The target was homoserine O-acetyltransferase from Nostoc punctiforme.

Target sequence: MIYSDFISPQTQFYQLTVPFQLESGKVLIGVQVAYRSWGELNAQGDNGVLICHALTGSADADDWWEPLFGSGKAFNPDRDFIVCSNILGSCYGTTGPTTINPTTRKPYGVSFPKITIRDMVRLQAVLLEYLGVQSLRFVIGGSLGGMQSLEWALLYPDKVKSIAPIAVSGRHSAWCIGLSEAQRQAIYADPNWQGGNYTLDAPPNQGLAVARMMAMSTYRSWDSFTTRFGRQYDPSEKFAIASYLQHQGQKLTERFDANTYIILTHAMDGHDIARDRTAPNLSDYESVLGSIQQPTLVVAIDSDILYPPVEQQELANLIPNAQLSWLKSTHGHDAFLIDMAALNEIIQQNHEFVLF

Starting minibinder sequence: MSEAVREAMEVLREVAERAEPGDIIRLMIASFIEDGKPRYFVNIYLEAGGYLRNKFQALMDDDEFRDLLDALREEGIEVVEQELPSN

Computed backbone of the complex, before any changes:
Amino acid sequence: MIYSDFISPQTQFYQLTVPFQLESGKVLIGVQVAYRSWGELNAQGDNGVLICHALTGSADADDWWEPLFGSGKAFNPDRDFIVCSNILGSCYGTTGPTTINPTTRKPYGVSFPKITIRDMVRLQAVLLEYLGVQSLRFVIGGSLGGMQSLEWALLYPDKVKSIAPIAVSGRHSAWCIGLSEAQRQAIYADPNWQGGNYTLDAPPNQGLAVARMMAMSTYRSWDSFTTRFGRQYDPSEKFAIASYLQHQGQKLTERFDANTYIILTHAMDGHDIARDRTAPNLSDYESVLGSIQQPTLVVAIDSDILYPPVEQQELANLIPNAQLSWLKSTHGHDAFLIDMAALNEIIQQNHEFVLF
Amino acid sequence: MSEAVREAMEVLREVAERAEPGDIIRLMIASFIEDGKPRYFVNIYLEAGGYLRNKFQALMDDDEFRDLLDALREEGIEVVEQELPSN
């Protein structure tokens, strides 16, 4: 039996013993946080760096952002206490659809409640308090991770010294919502979907693979696909691009869960920093962005078709202490996971936003 | 024996039966006080193929936890107490 809940052996666990309340008012008990850390917390507790992973990412940031780790790099364990946790609702050990509900002793599955980006951030705050982190020098992430960095600055302004939202917006656009809906509908169309009540021996892998193929197409660019694949055939006489996407779809089914995909894409579609703010004069998008006082490194990717550069330009224009940096790449949205040497230079060259 | 304890033992037997040489079964417990009474989150992990998999989680009261310890002894499973960092 293949579990979608693969947890790397370097993973550490924190078991909450108190209930965790969601933004919806629903309550989870027995929440676990599966996380990784590098370096040592200093005596003041103020050298924390939080890395926030993207939709299908994990706490293993030293694998997927390996060139950014080390002495003289953006994430230096000699100086920083670096933390990356698996987000609430994911499938790599933190409580989510694939984890066992301690009350029923069965996986949550489709019964896992709706969650928000703010729920992910609040759980990260609980973890960091447990670890003794007094303040975060820097909160950074791309895509879904960038949404988390923005909400960190808003929910915990006194605990966050700077942020770096990469290739992201302060809210999901109709473009993103529409693409997410198509991906969810691909999963729902799988005969094995069973309304989310599928068995582990017959998961909706065909639907999940198609959702991934759609997603991968939005993570790249016309130029990227034209240059890499053109109209070439593979040895089996299929178009190389078709074989590439089918392979990528299949690979995701080997490590990811369909209910998790549904829950996390709904959380992304609900992302709006202006939604349901209760603070005075924070009722519109522009005023909320204007309230972010932290030094902010906004990174835009010029070829990004999923979160177009106009959205990062908007963040940089409206956040008072923002600087816009360009990761120039033909690779599209995924450039923040491909062009990592250039990304490392961008972060280091703007260290006054990172090192305060 | 409660349903939670019976299920925990069934999971342990099933995982042990299917385990390969080098696999590790970890029983991880977080204890706390709720309304003046001891409570326990009991987890069973399987470490296999370089990965950890959560196979069981339950919230147990003190009577259930004591029954679990007794059931482990009856199966010849040696319990070595080690405090978890999570409480």

Nothing here was measured in an experiment; both the structures and the effects on binding are computational predictions.

The first variant carried Q57A, in the binder's third strand. Q57 lay against target I100 and P102 and hydrogen-bonded to the backbone of I100. The mutation was predicted to boost binding greatly, and this variant became the template, the best design so far and the basis for further mutations. A57 still touched both target residues but lacked the hydrogen bond. Elsewhere, binder L52 gained contact with target P9, while binder N43 lost its hydrogen bond to target Q32 and binder Y51 left target S8. A small side chain probably let the strand settle more comfortably against this target loop.

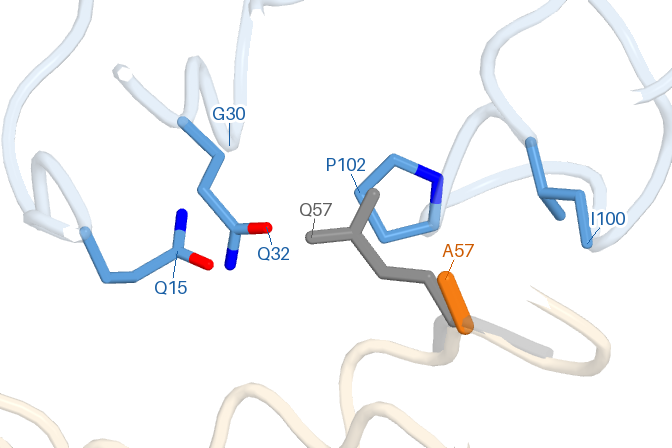
Q57A, with the old side chain in gray, the new one in orange, and target Q15, G30, Q32, I100 and P102 in blue. Only one of the repeated predictions is pictured each time, with dashes for its possible hydrogen bonds; the description keeps to bonds found in a majority of the models.

A30Q changed a first-strand alanine that rested on target Q15. Predicted binding diminished sharply, and the template kept A30. The variant could not be placed reliably on the target, so its contacts were unknown, but glutamine may have been too long for the space.

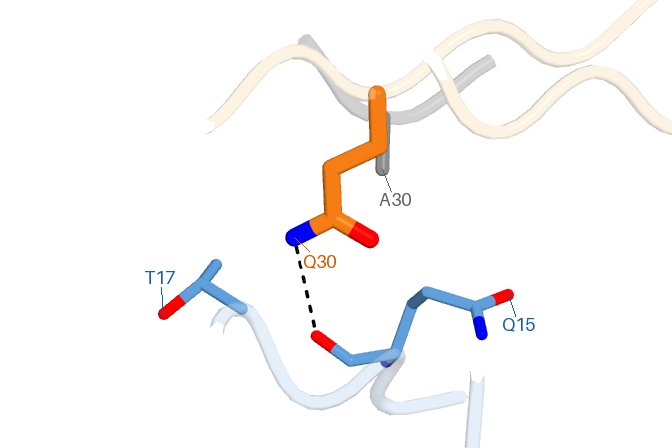
A30Q beside target Q15 and T17.

In the binder's first helix, A4L replaced an alanine that touched target R105. This was predicted to diminish binding greatly and was not kept. L4 still reached R105, but binder L59 lost its backbone hydrogen bond with target P102, and binder L84 lost contact with target Q15. Accommodating leucine perhaps nudged the binder enough to disturb other parts of the interface.

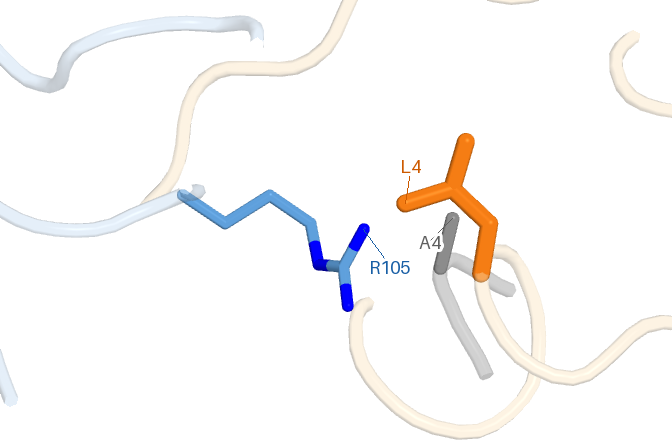
A4L beside target R105.

A57L altered the third-strand alanine lying against target I100 and P102. The substitution was predicted to diminish binding severely, so A57 stayed. No dependable model of the complex emerged. Since alanine outperformed both polar glutamine and nonpolar leucine, size seemed to matter more than polarity here.

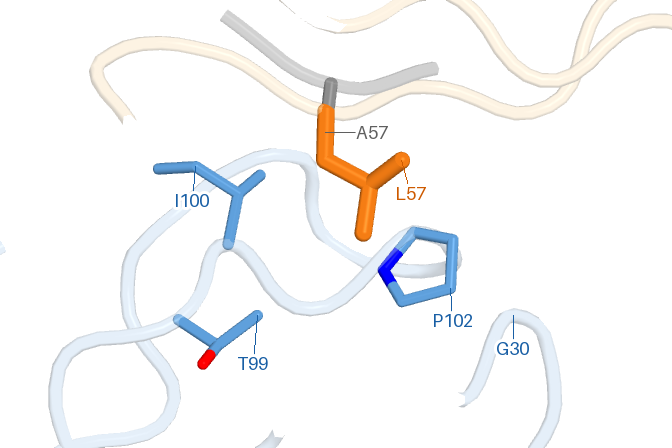
A57L with target G30, T99, I100 and P102.

One position along the strand, A58L replaced an alanine in contact with target R105. Modelled binding was greatly diminished, and the template was unchanged. The binder's placement was too uncertain to assign contacts, though crowding near R105 was a plausible cause.

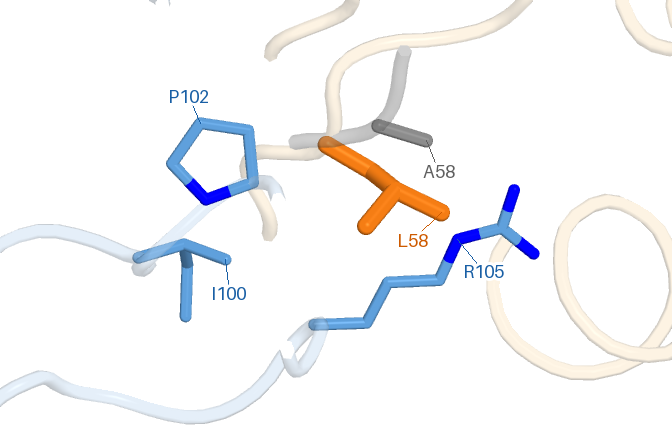
A58L with target I100, P102 and R105.

N54Q lengthened a third-strand side chain that only grazed target Y3 and I100. It was predicted to boost binding and joined Q57A in the template. Q54 lay against I100 and hydrogen-bonded to its backbone. Binder E7 also gained packing against target R105, while binder L84 lost contact with target Q15. Glutamine carries the same amide as asparagine on a chain one methylene longer, which likely supplied the reach needed for the hydrogen bond.

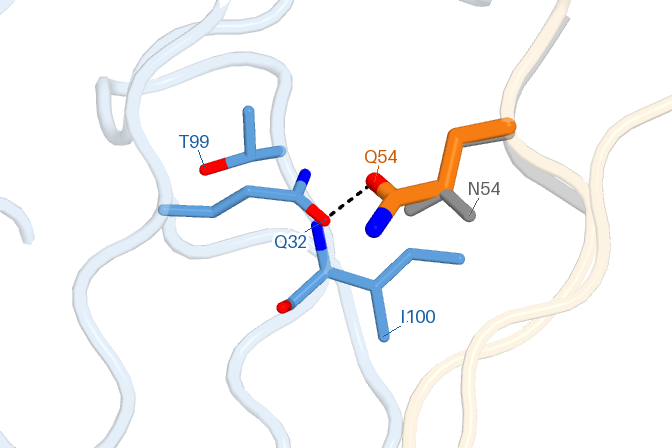
N54Q with target Q32, T99 and I100.

Near the binder's C terminus, S86T changed a loop serine that, in this template, hydrogen-bonded to target Q12 through both backbone and side chain. Predicted binding was essentially unchanged, and serine was retained. T86 made no lasting contact with the target, suggesting that the bonds to Q12 contributed little. Such bonds on a mobile tail often do little more than replace bonds to water.

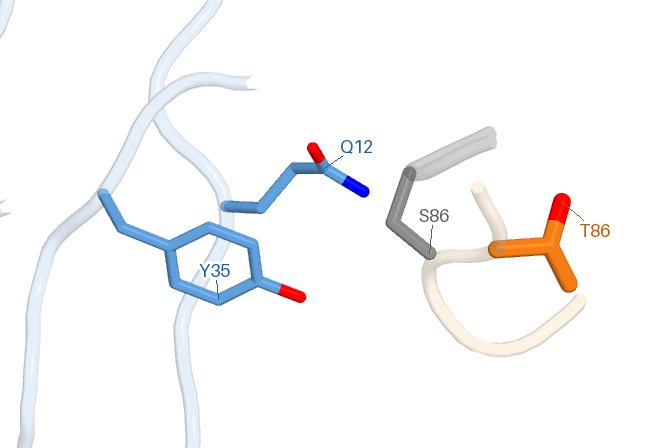
S86T with target Q12 and Y35.

E7P replaced a first-helix glutamate that lay against target R105 and formed a salt bridge with it. The mutation was predicted to diminish binding and was set aside. P7 had no persistent target contact. Losing the charge pair probably hurt, and proline, which lacks the backbone NH used in helical hydrogen bonds, may also have distorted the helix.

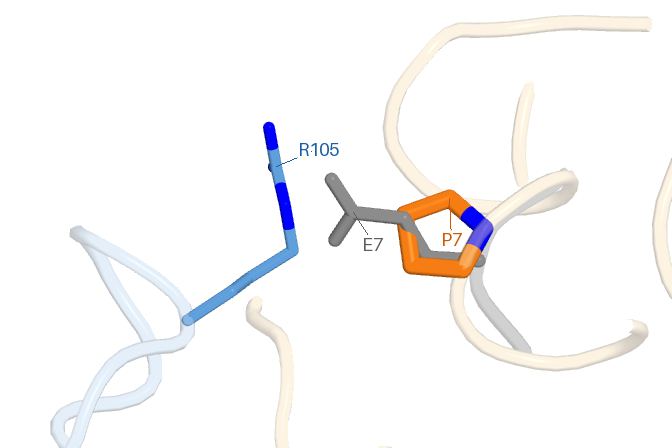
E7P beside target R105.

A58I put a beta-branched side chain in place of the third-strand alanine touching target R105. It was predicted to diminish binding substantially, and A58 remained. As with leucine, no trustworthy bound arrangement was found. Isoleucine generally suits strands, so the two results together pointed to a shortage of room.

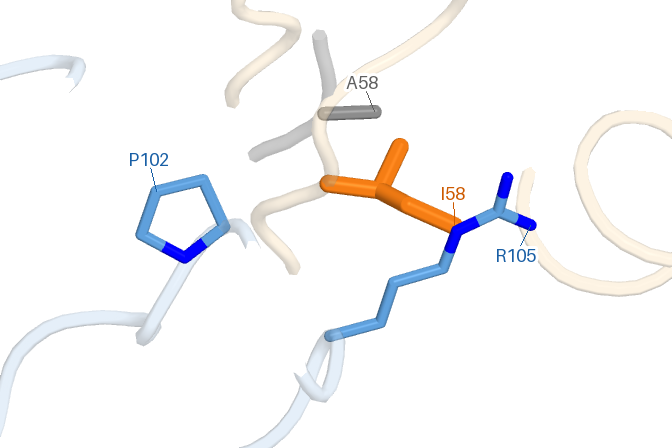
A58I with target P102 and R105.

In the second strand, F41Y added a hydroxyl to a ring nestled among target Q15, T17, I29, G30 and P102. The change was predicted to leave binding about the same, and the template kept F41. Y41 hydrogen-bonded to the backbone of target G30 and preserved the packing except against I29. The new bond may have been offset by that loss or by the cost of stripping water from the hydroxyl.

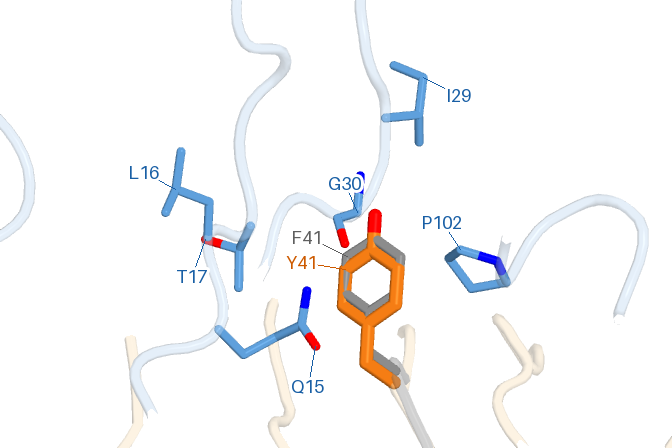
F41Y with target Q15, L16, T17, I29, G30 and P102.

A4V substituted valine for the first-helix alanine next to target R105. Computed binding held roughly steady, and the mutation was not carried forward. V4 maintained the contact, although binder E7 no longer packed against R105. This position apparently had room for compact valine but not for the longer leucine.

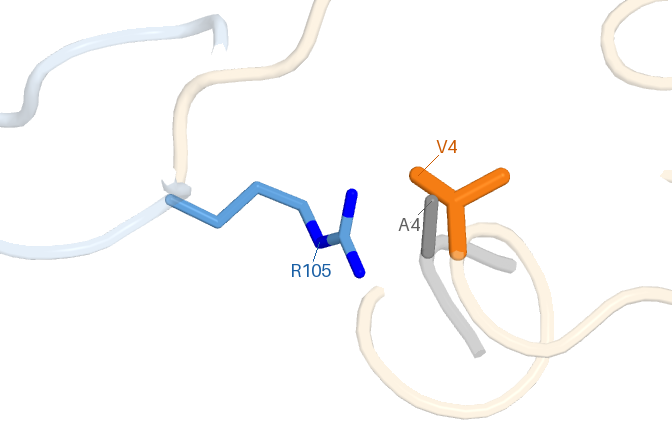
A4V beside target R105.

Also in the first helix, L12A shortened a leucine that had no sustained contact with the target. The mutation was predicted to boost binding and entered the template alongside N54Q/Q57A. A12 did not engage the target either, but contacts changed elsewhere. Binder Y51 regained target S8, binder L84 regained target Q15, and binder P85 formed a backbone-to-backbone hydrogen bond with Q15. Meanwhile, binder E7 and L52 stopped packing against target R105 and P9, respectively, and binder N43 lost its hydrogen bond to Q15. The benefit was presumably indirect, perhaps through repacking within the binder, but these mixed changes did not establish a cause.

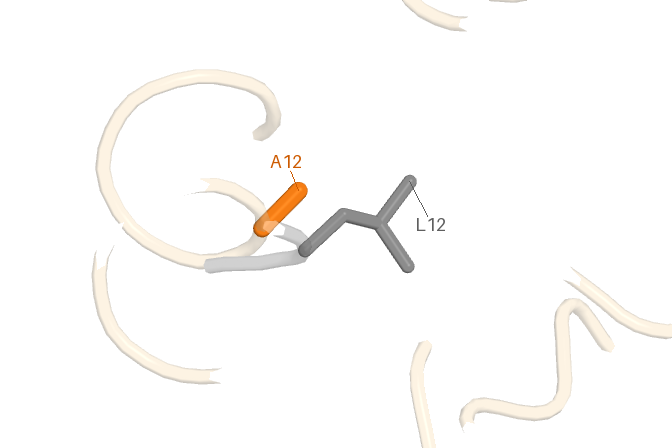
L12A, with no target residue near enough to be drawn.

Y45S removed a second-strand aromatic side chain that lay against target F13 and hydrogen-bonded to target Q32. Predicted binding diminished steeply, so Y45 was kept. S45 made no stable target contact, and the binder shifted. Binder M28, A30 and F41 lost their respective contacts with target F13, Q15 and T17, while binder F32 picked up target P19 and I29 and binder Y51 met target D5. Tyrosine likely anchored the binder's orientation, with its ring providing both a packing surface and a reach that serine could not match.

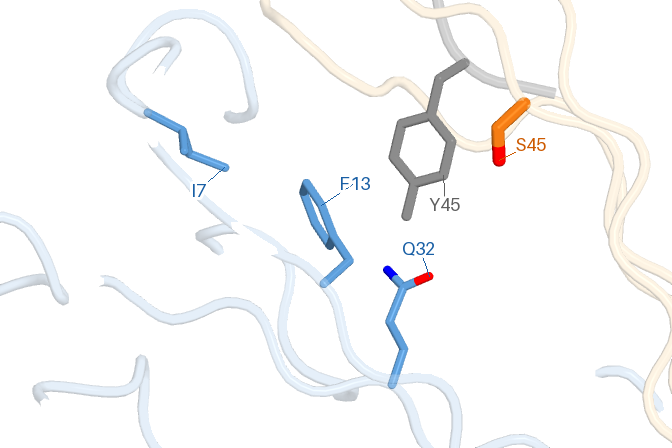
Y45S with target I7, F13 and Q32.

F32Y added a hydroxyl to the first-strand ring resting on target T17. No appreciable change in binding was predicted, and F32 stayed. Y32 still touched T17, while binder R53 gained contact with target F6 and binder M28 lost contact with target F13. The shared ring probably did the useful work.

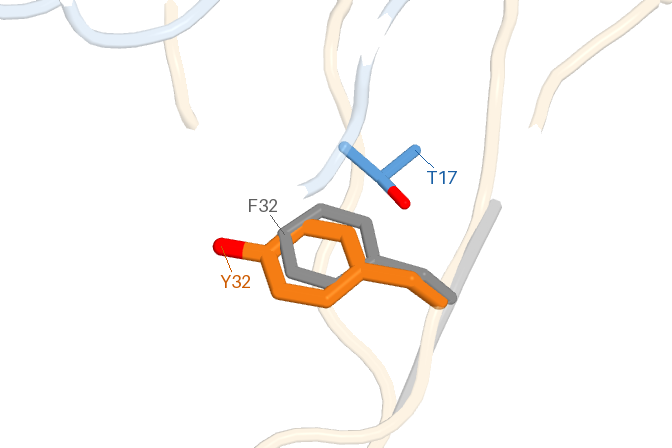
F32Y beside target T17.

The best design overall was L12A/N54Q/Q57A, a combination predicted to boost binding greatly over the starting minibinder.

Final sequence: MSEAVREAMEVAREVAERAEPGDIIRLMIASFIEDGKPRYFVNIYLEAGGYLRQKFAALMDDDEFRDLLDALREEGIEVVEQELPSN

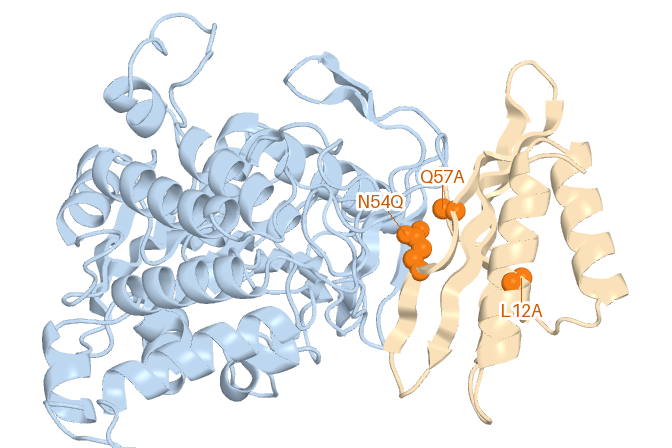
The final complex, with the target in pale blue, the binder in pale orange and the side chains of L12A/N54Q/Q57A as orange spheres.

Taken together, the predictions favored a binder whose strands presented aromatic rings to the target's strands and neighboring loops. Binder Y45 supplied a ring for target F13 and a hydroxyl for target Q32. Either phenylalanine or tyrosine served at binder position 41, among target Q15, T17, G30 and P102, and at position 32, against T17. In the final model, backbone hydrogen bonds also joined binder L52, L59 and P85 to target I7, P102 and Q15, respectively, although those binder positions were never varied.

Along the target loop from I100 to R105, the predictions favored a close fit with well-placed polar groups: alanine at binder positions 57 and 58, alanine or valine at 4, glutamine at 54 to reach the I100 backbone, and glutamate at 7 to pair with R105. Alanine was also preferred at binder position 30, facing target Q15, and at 12, outside the interface. They argued against leucine at 4, larger side chains at 30, 57 and 58, proline at 7, and removing the ring at 45.